Biochemist: The target is the Rap1a immunity protein domain-containing protein from Pseudoduganella plicata, and the binder is a nanobody. Both chains are numbered straight through from their first residue.
Target: MTGQRLIHDMKADPRTGHNAVQRERAMGYLDGVMDAGAGTIWCPGRKDIPHELNYEVTDDIALLGPEKLKGNAAQLVLAALAAHYPCKPSRGKQ
Starting nanobody: QVQLVESGGGLVQAGGSLRLSCAASGSGFILVTVGWYRQAPGKQRELVAVIKITGSTDYADSVEGRSTISSDNAKNTVYLQLSSLKPEDTAVYYCNAAALLLGPGLTVGDYWGQGTQVTVSS

In silico complex, binder last:
Amino acid sequence: MTGQRLIHDMKADPRTGHNAVQRERAMGYLDGVMDAGAGTIWCPGRKDIPHELNYEVTDDIALLGPEKLKGNAAQLVLAALAAHYPCKPSRGKQ
Amino acid sequence: QVQLVESGGGLVQAGGSLRLSCAASGSGFILVTVGWYRQAPGKQRELVAVIKITGSTDYADSVEGRSTISSDNAKNTVYLQLSSLKPEDTAVYYCNAAALLLGPGLTVGDYWGQGTQVTVSS
């Protein structure tokens, strides 16, 4: 699916049954992509996967703009995860 | 593969400003994290600023308040705006990137530019 569709389904108003089903399918998609890349593309390392990570990644991807969001959602998710949880040492201060 | 090309360096007077550019080119990649590093003669290379695809930024104490890192995601280009420049900012500035390579076997690669000289005169 596209990044645009992933964001749409994740942010849809869950009070309707149709939107709730679409959101649950999008959550499963995210979980599958995250599992597939863990340990090679991104490294949760010494901590458990946060409960809120699906929403954090969705919000990160939403900021990329409409041209990037036409791209493959799985690739965008993995890029955001690699930025949060790199498999190599962090480039930040310290 | 990804190639990084820095530009915008040069000679500038103390108190002046420069904008450094890092253009990433190649096929089949997504920039994950882009950082600017600098190395003065006889000193270790140090982090200056970093920007993540997530929008998160971080700055070294030595340039905080005097620098801004930003990205143009559509152009795969990252900018470092330096202002209130001092002679101690004189260094070769390097662009570094982590990139998700979209070819077979999906991986994150690490890339460096050749550097651009910044010289601040008093």
How does the starting design sit?

Structural biologist: Mostly against target helices. In CDR1, binder I30 and V32 lie on a greasy patch that includes target A79, A82 and A83. In CDR2, binder I53 reaches target L64 and A79, while T54 touches target D60, A80 and H84. In CDR3, binder L100 nestles among target I41, Q75, L78 and A79, L102 covers target Q75, and V108 meets target I41. Charge and polarity work at the edges: binder D110 pairs with target R91, and N73 and N76 hydrogen-bond to target K68. Keep in mind that these structures and all the binding effects are computed, not measured, and may be wrong.

Biochemist: Start with D110P, in CDR3. The aspartate forms a salt bridge with target R91. Does the replacement help or hurt predicted binding?

Structural biologist: Hurts, and by a large margin in the predictions, so D110 stays. P110 makes no lasting contact with the target, and binder T54 and L100 each lose a neighbour too. Proline carries no charge, so losing the pairing with target R91 is probably part of the cost.

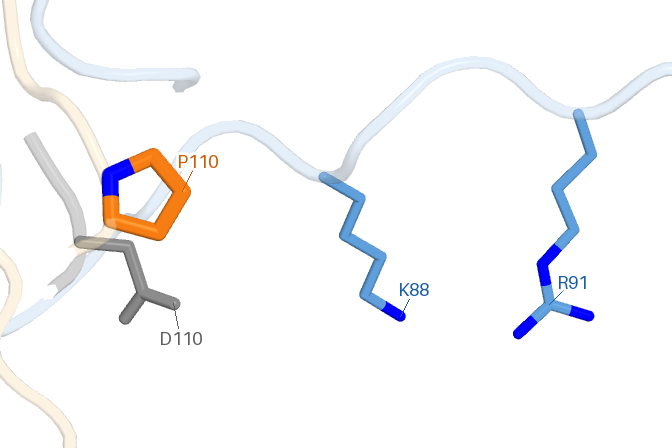
Close-up of D110P near target K88 and R91, with the old side chain gray, the new one orange and the target's residues blue. Throughout, dashed lines are the polar contacts of just the one model drawn; some don't hold up in repeat predictions, and the text doesn't count them.

Biochemist: Next is I53W, in CDR2. The isoleucine rests on target L64 and A79. Does I53W favour binding or disfavour it?

Structural biologist: Disfavours it, by the model's estimate, and plainly; I53 is kept. W53 actually touches more of the target, adding L76 and A80, but neighbouring binder T54 loses target A80 and H84. The bulk of tryptophan may crowd this spot.

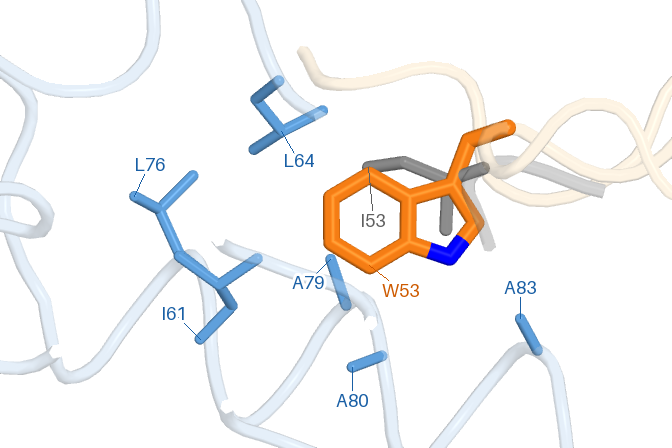
Close-up of I53W with target L64, L76, A79 and A80 among the residues drawn.

Biochemist: Now V32I, in CDR1. The valine sits against target A79, A82 and A83. Does the V32I mutant bind the target more tightly than the current lead does?

Structural biologist: No, about as tightly, according to the predictions, so the starting design remains the lead. I32 touches the same three alanines. Both side chains are greasy and similar in size, which probably explains the small effect.

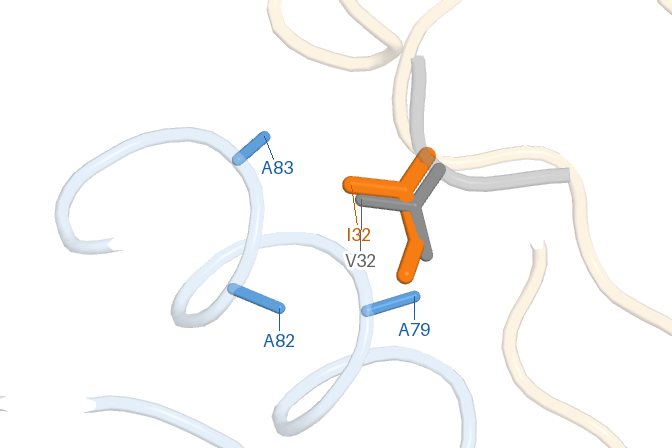
Close-up of V32I with target A79, A82 and A83.

Biochemist: Four together: V32I again, I53L, Y59F and A98P. V32 and I53 have the contacts already described; Y59 in CDR2 and A98 in CDR3 have no lasting contact with the target. Quick question: does the set make the binder bind better?

Structural biologist: No, it is predicted to bind far worse, and none of the four is carried forward. Yet I32 and L53 keep the old contacts, and F59 and P98 still make none that last. The contacts don't explain the drop. Proline can stiffen a loop, so A98P is a suspect, but nothing here isolates it.

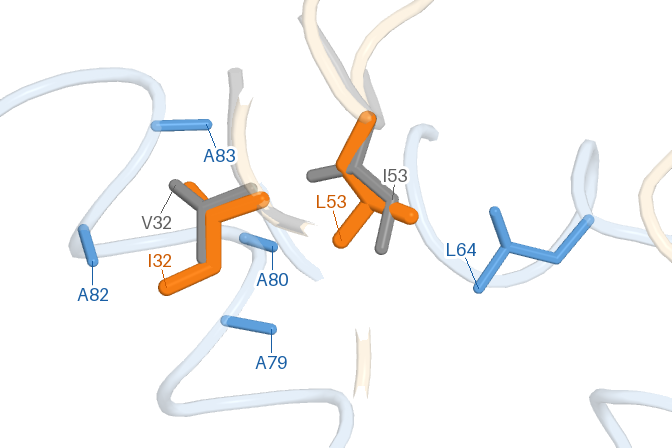
Close-up of V32I and I53L with target L64, A79, A80, A82 and A83.

Biochemist: Another set: T33L in CDR1, with N96E, T107M and V108N in CDR3. V108 lies on target I41. The other three make only marginal contact: T33 with target A83, N96 with R91 and T107 with I41. Predict the direction in which the set shifts affinity for the target.

Structural biologist: Downward; affinity likely drops a great deal, and the lead is unchanged. E96 gains a salt bridge with target R91, and L33 leans on that arginine too. N108 gives up its greasy contact with target I41 for a hydrogen bond to that residue's backbone. Putting a polar side chain there may cost more than it returns, though the four changes can't be separated.

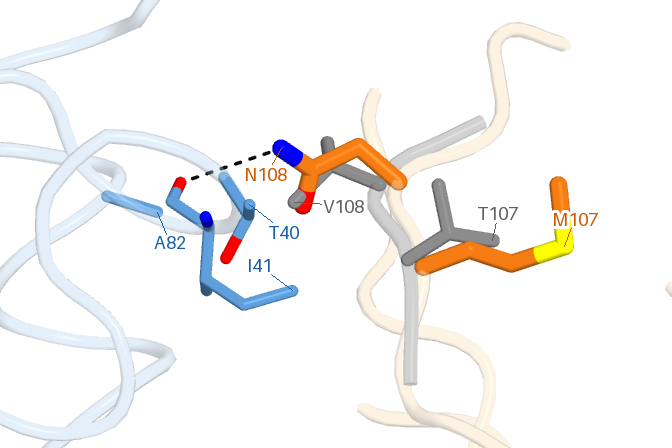
Close-up of V108N and T107M with target T40, I41 and A82.

Biochemist: Back to a single replacement, T54M in CDR2. The threonine touches target D60, A80 and H84. Does it help or hurt?

Structural biologist: Helps, the predictions say, and plainly. The T54M mutant becomes the current lead. M54 keeps target D60 and H84 but not A80, and binder K52 loses its hydrogen bond to the backbone of target A83. The contact list doesn't grow, so the gain may come from methionine's larger nonpolar surface.

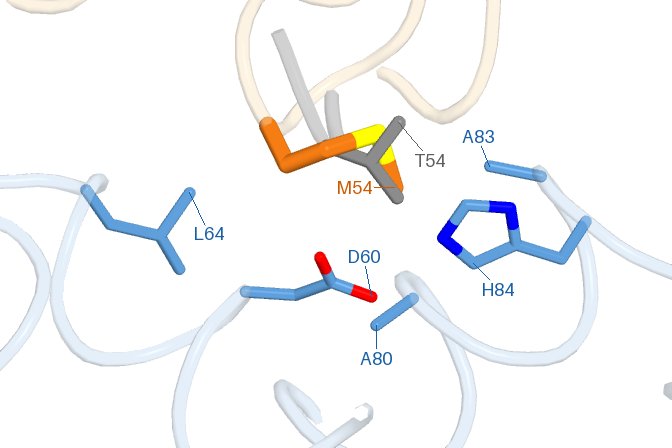
Close-up of T54M with target D60, L64, A80, A83 and H84.

Biochemist: On that lead, D110E. In this model D110 no longer holds target R91 steadily. Does D110E favour binding or disfavour it?

Structural biologist: Neither, it seems; predicted binding is about the same, and D110 stays in the lead. E110 makes no lasting contact either. The replacement preserves the negative charge, which likely explains why so little changes.

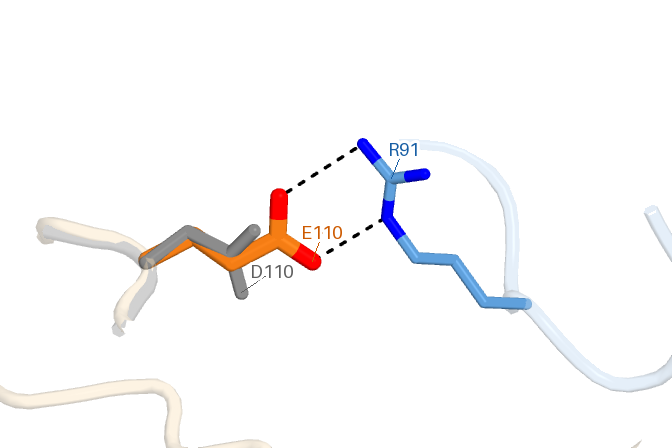
Close-up of D110E near target R91.

Biochemist: Four at once: V32I, K52F, M54E and L100Y. In the lead, V32 covers target A79, A82 and A83; K52 rests on A83; M54 touches D60 and H84; and L100 sits among I41, Q75 and A79. Does this mutant bind more tightly than the current lead?

Structural biologist: No, far less tightly, by prediction, and the set is dropped. The model can't place this mutant reliably on the target, so its new contacts can't be read. M54E would bring a negative charge near target D60, a plausible source of repulsion, but the set doesn't single it out.

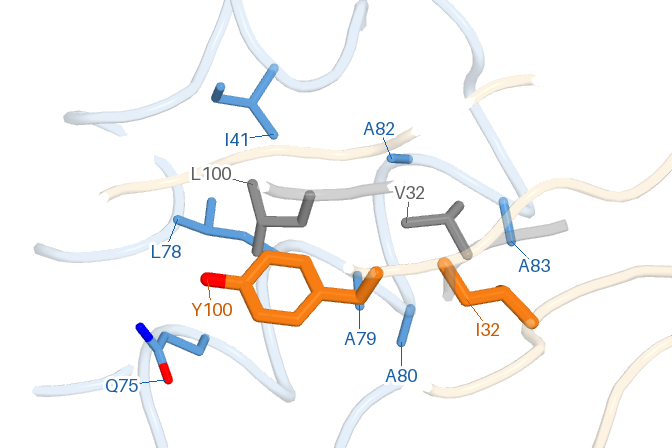
Close-up of L100Y and V32I with target residues including I41, Q75, L78, A79 and A82.

Biochemist: G105I, in CDR3. The glycine has no lasting contact with the target. Quick question: does this make the binder bind better?

Structural biologist: Yes, predicted binding goes up plainly, and G105I joins T54M in the current lead. I105 doesn't touch the target steadily either. Elsewhere, binder D58 gains a salt bridge with target K93. Isoleucine is less flexible than glycine, so a steadier loop is one possible reason, but the contacts don't show it.

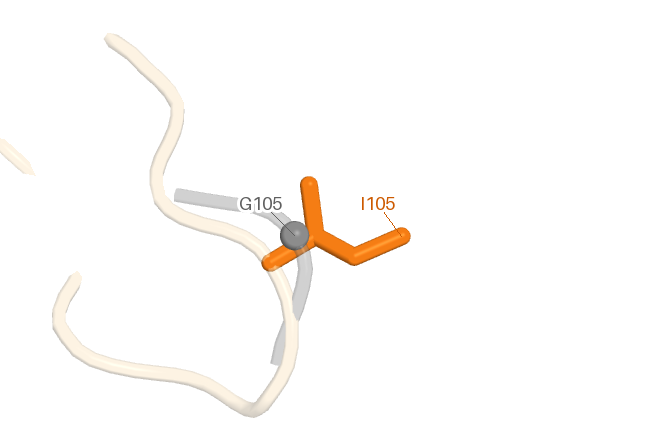
Close-up of G105I, with no target residue close enough to be drawn.

Biochemist: N96Q, also in CDR3. N96 makes no lasting contact in this lead. Predict the direction in which it shifts affinity.

Structural biologist: Neither direction; affinity is likely unchanged, and N96 stays. Q96 makes no steady contact. Nearby, binder Y37 moves from target R91 to G92, and T33 now reaches target A83. Asparagine and glutamine are both uncharged and polar, so a small effect is reasonable.

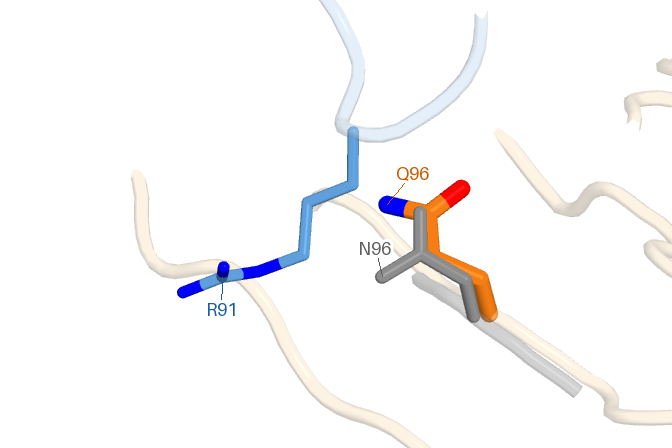
Close-up of N96Q near target R91.

Biochemist: Now I30V and T33Q in CDR1, with A98F and D110S in CDR3. I30 lies on target Q75, T33 grazes A83, and A98 and D110 have no lasting contact. Does the set help or hurt?

Structural biologist: Hurts, plainly, in the predictions, so the lead stands. V30 shifts to target A79, F98 only grazes target P89, and Q33 and S110 hold nothing steadily. Binder D58 loses its salt bridge with target K93, and L100 loses target A79. Those losses may contribute, but the set can't say which replacement matters.

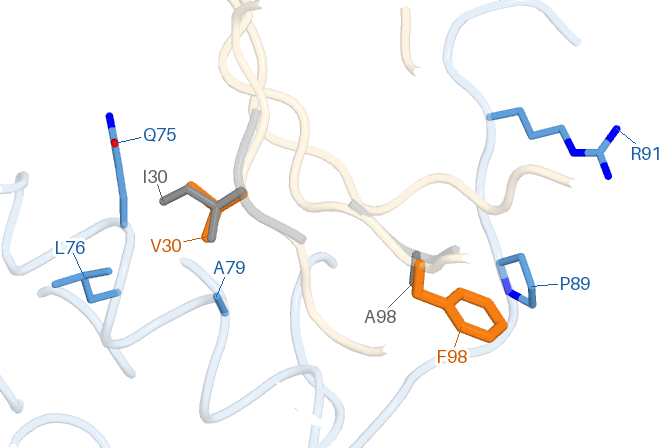
Close-up of I30V and A98F with target Q75, L76, A79, P89 and R91.

Biochemist: V32F, K52N, M54I and L100V together. V32 covers target A79, A82 and A83; K52 rests on A83; M54 touches D60, A80 and H84; L100 sits among I41, Q75 and A79. Does the set favour binding or disfavour it?

Structural biologist: Disfavours it, strongly, by the model's reckoning; nothing is carried forward. Again the model finds no dependable placement, so there are no contacts to compare. Three of the four replacements stay greasy, so greasiness alone may not be enough here; size and shape may count too.

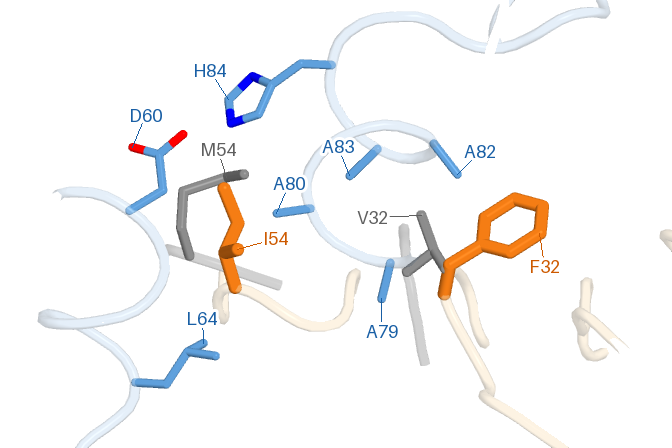
Close-up of M54I and V32F with target residues including D60, L64, A79, A82 and H84.

Biochemist: S56E in CDR2, with L106Y, G109E and D110E in CDR3. L106 only brushes target I41 and L78; the other three have no lasting contact. Does this mutant bind more tightly than the current lead?

Structural biologist: Yes, more tightly, according to the predictions, and plainly so. All four replacements enter the current lead. Y106 now rests on target Q75 and L78 and hydrogen-bonds to Q75. E56 just grazes target H84, while E109 and E110 make no steady contact. The D58 salt bridge with target K93 disappears, so the gain doesn't depend on it. Tyrosine's larger aromatic ring, with its polar hydroxyl, may explain part of the gain, but L106Y wasn't tested alone.

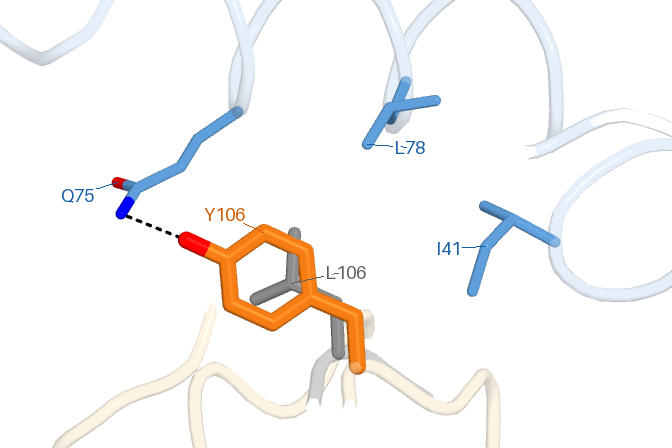
Close-up of L106Y with target I41, Q75 and L78.

Biochemist: I53M, in CDR2. I53 still rests on target L64 and A79. Quick question: does this make the binder bind better?

Structural biologist: No, predicted binding stays about the same, and I53 is kept. M53 holds both contacts and adds target A80, while binder I30 gains target A79. Methionine is greasy and less bulky than tryptophan, which may be why this position accepts it.

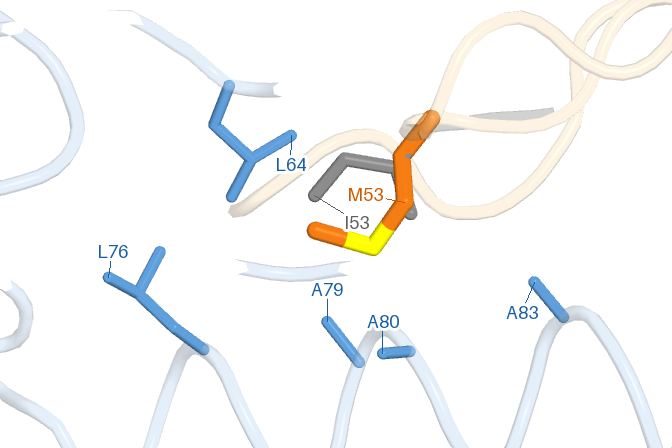
Close-up of I53M with target L64, L76, A79, A80 and A83.

Biochemist: K52Q in CDR2, with L102D, Y106R and E110Y in CDR3. K52 rests on target A83, L102 on Q75, and Y106 on Q75 and L78 with a hydrogen bond to Q75; E110 holds nothing steadily. Predict the direction of the affinity shift.

Structural biologist: Downward; affinity likely falls a long way, and the lead is unchanged. There are new contacts: Q52 hydrogen-bonds to the backbone of target A83, R106 hydrogen-bonds to target N72 and Q75, and Y110 leans on target K88. But R106 no longer covers Q75 and L78. Swapping greasy or aromatic surface for charge at 102 and 106 may be costly, though the set leaves the blame shared.

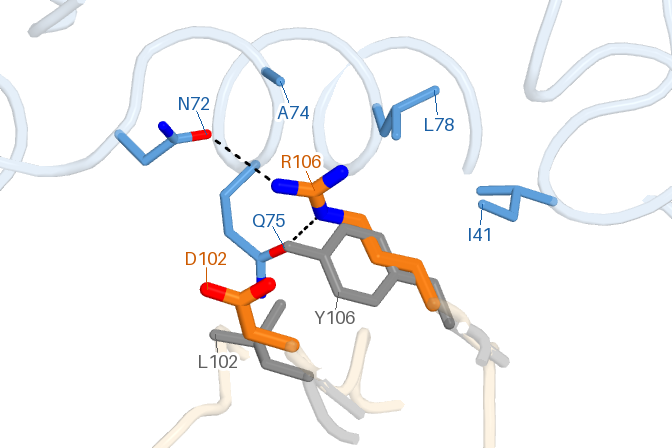
Close-up of Y106R and L102D with target I41, N72, A74, Q75 and L78.

Biochemist: L102Q alone, then. The leucine lies on target Q75. Does it help or hurt?

Structural biologist: Hurts, plainly, in the predictions, so L102 stays. Q102 trades that greasy contact for a hydrogen bond to target Q75, while binder Y106 loses its own hydrogen bond to the same residue. The new polar contact probably doesn't repay what is lost.

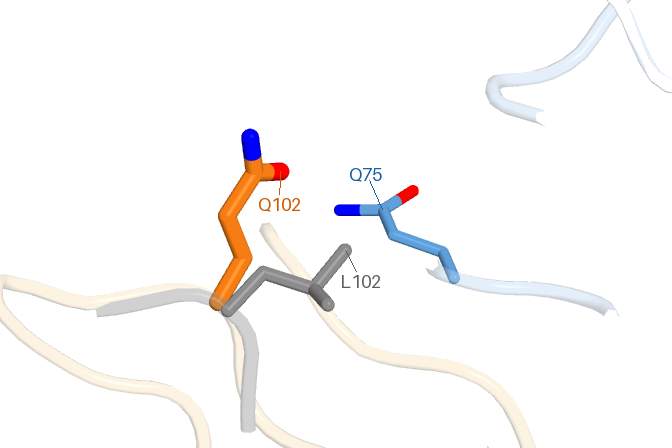
Close-up of L102Q with target Q75.

Biochemist: Which design is the overall best?

Structural biologist: The one carrying T54M, G105I, S56E, L106Y, G109E and D110E. It is predicted to bind far better than the starting design, with a confidently modelled interface.
Final nanobody: QVQLVESGGGLVQAGGSLRLSCAASGSGFILVTVGWYRQAPGKQRELVAVIKIMGETDYADSVEGRSTISSDNAKNTVYLQLSSLKPEDTAVYYCNAAALLLGPIYTVEEYWGQGTQVTVSS

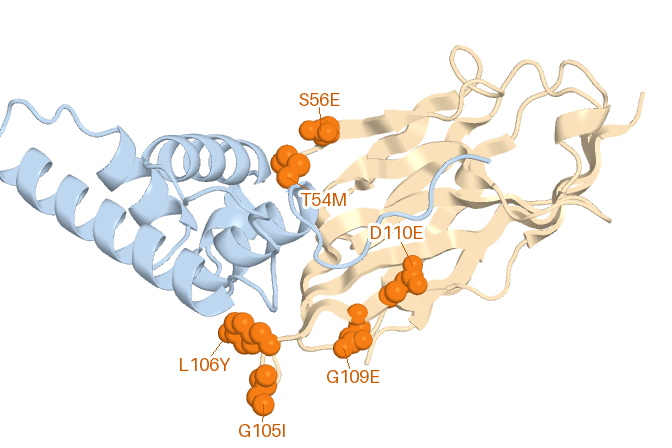
The whole final complex, with the target pale blue, the binder pale orange and the side chains that differ from the start as orange spheres.

Biochemist: So what does this target want from a binder?

Structural biologist: The predictions favour a greasy core. Binder position 32 wants a compact greasy side chain against target A79, A82 and A83; valine and isoleucine look equivalent. Position 53 accepts isoleucine or methionine against target L64 and A79, but tryptophan looks too big. Position 54 favours methionine beside target D60, A80 and H84; glutamate and isoleucine appear only in sets that fail.

In CDR3, keep leucine at 102, since glutamine alone is predicted to weaken binding. Leucine at 100 and valine at 108 are sensible to keep too, though their replacements were only tried in groups. Tyrosine at 106 looks useful over target Q75 and L78, with the same doubt.

Away from the core, isoleucine at 105 is favoured without touching the target. At 110, aspartate and glutamate look interchangeable, and proline is the one to avoid. Above all, don't simply count contacts: W53 gained some, and Q102 gained a hydrogen bond, yet both are predicted to bind worse.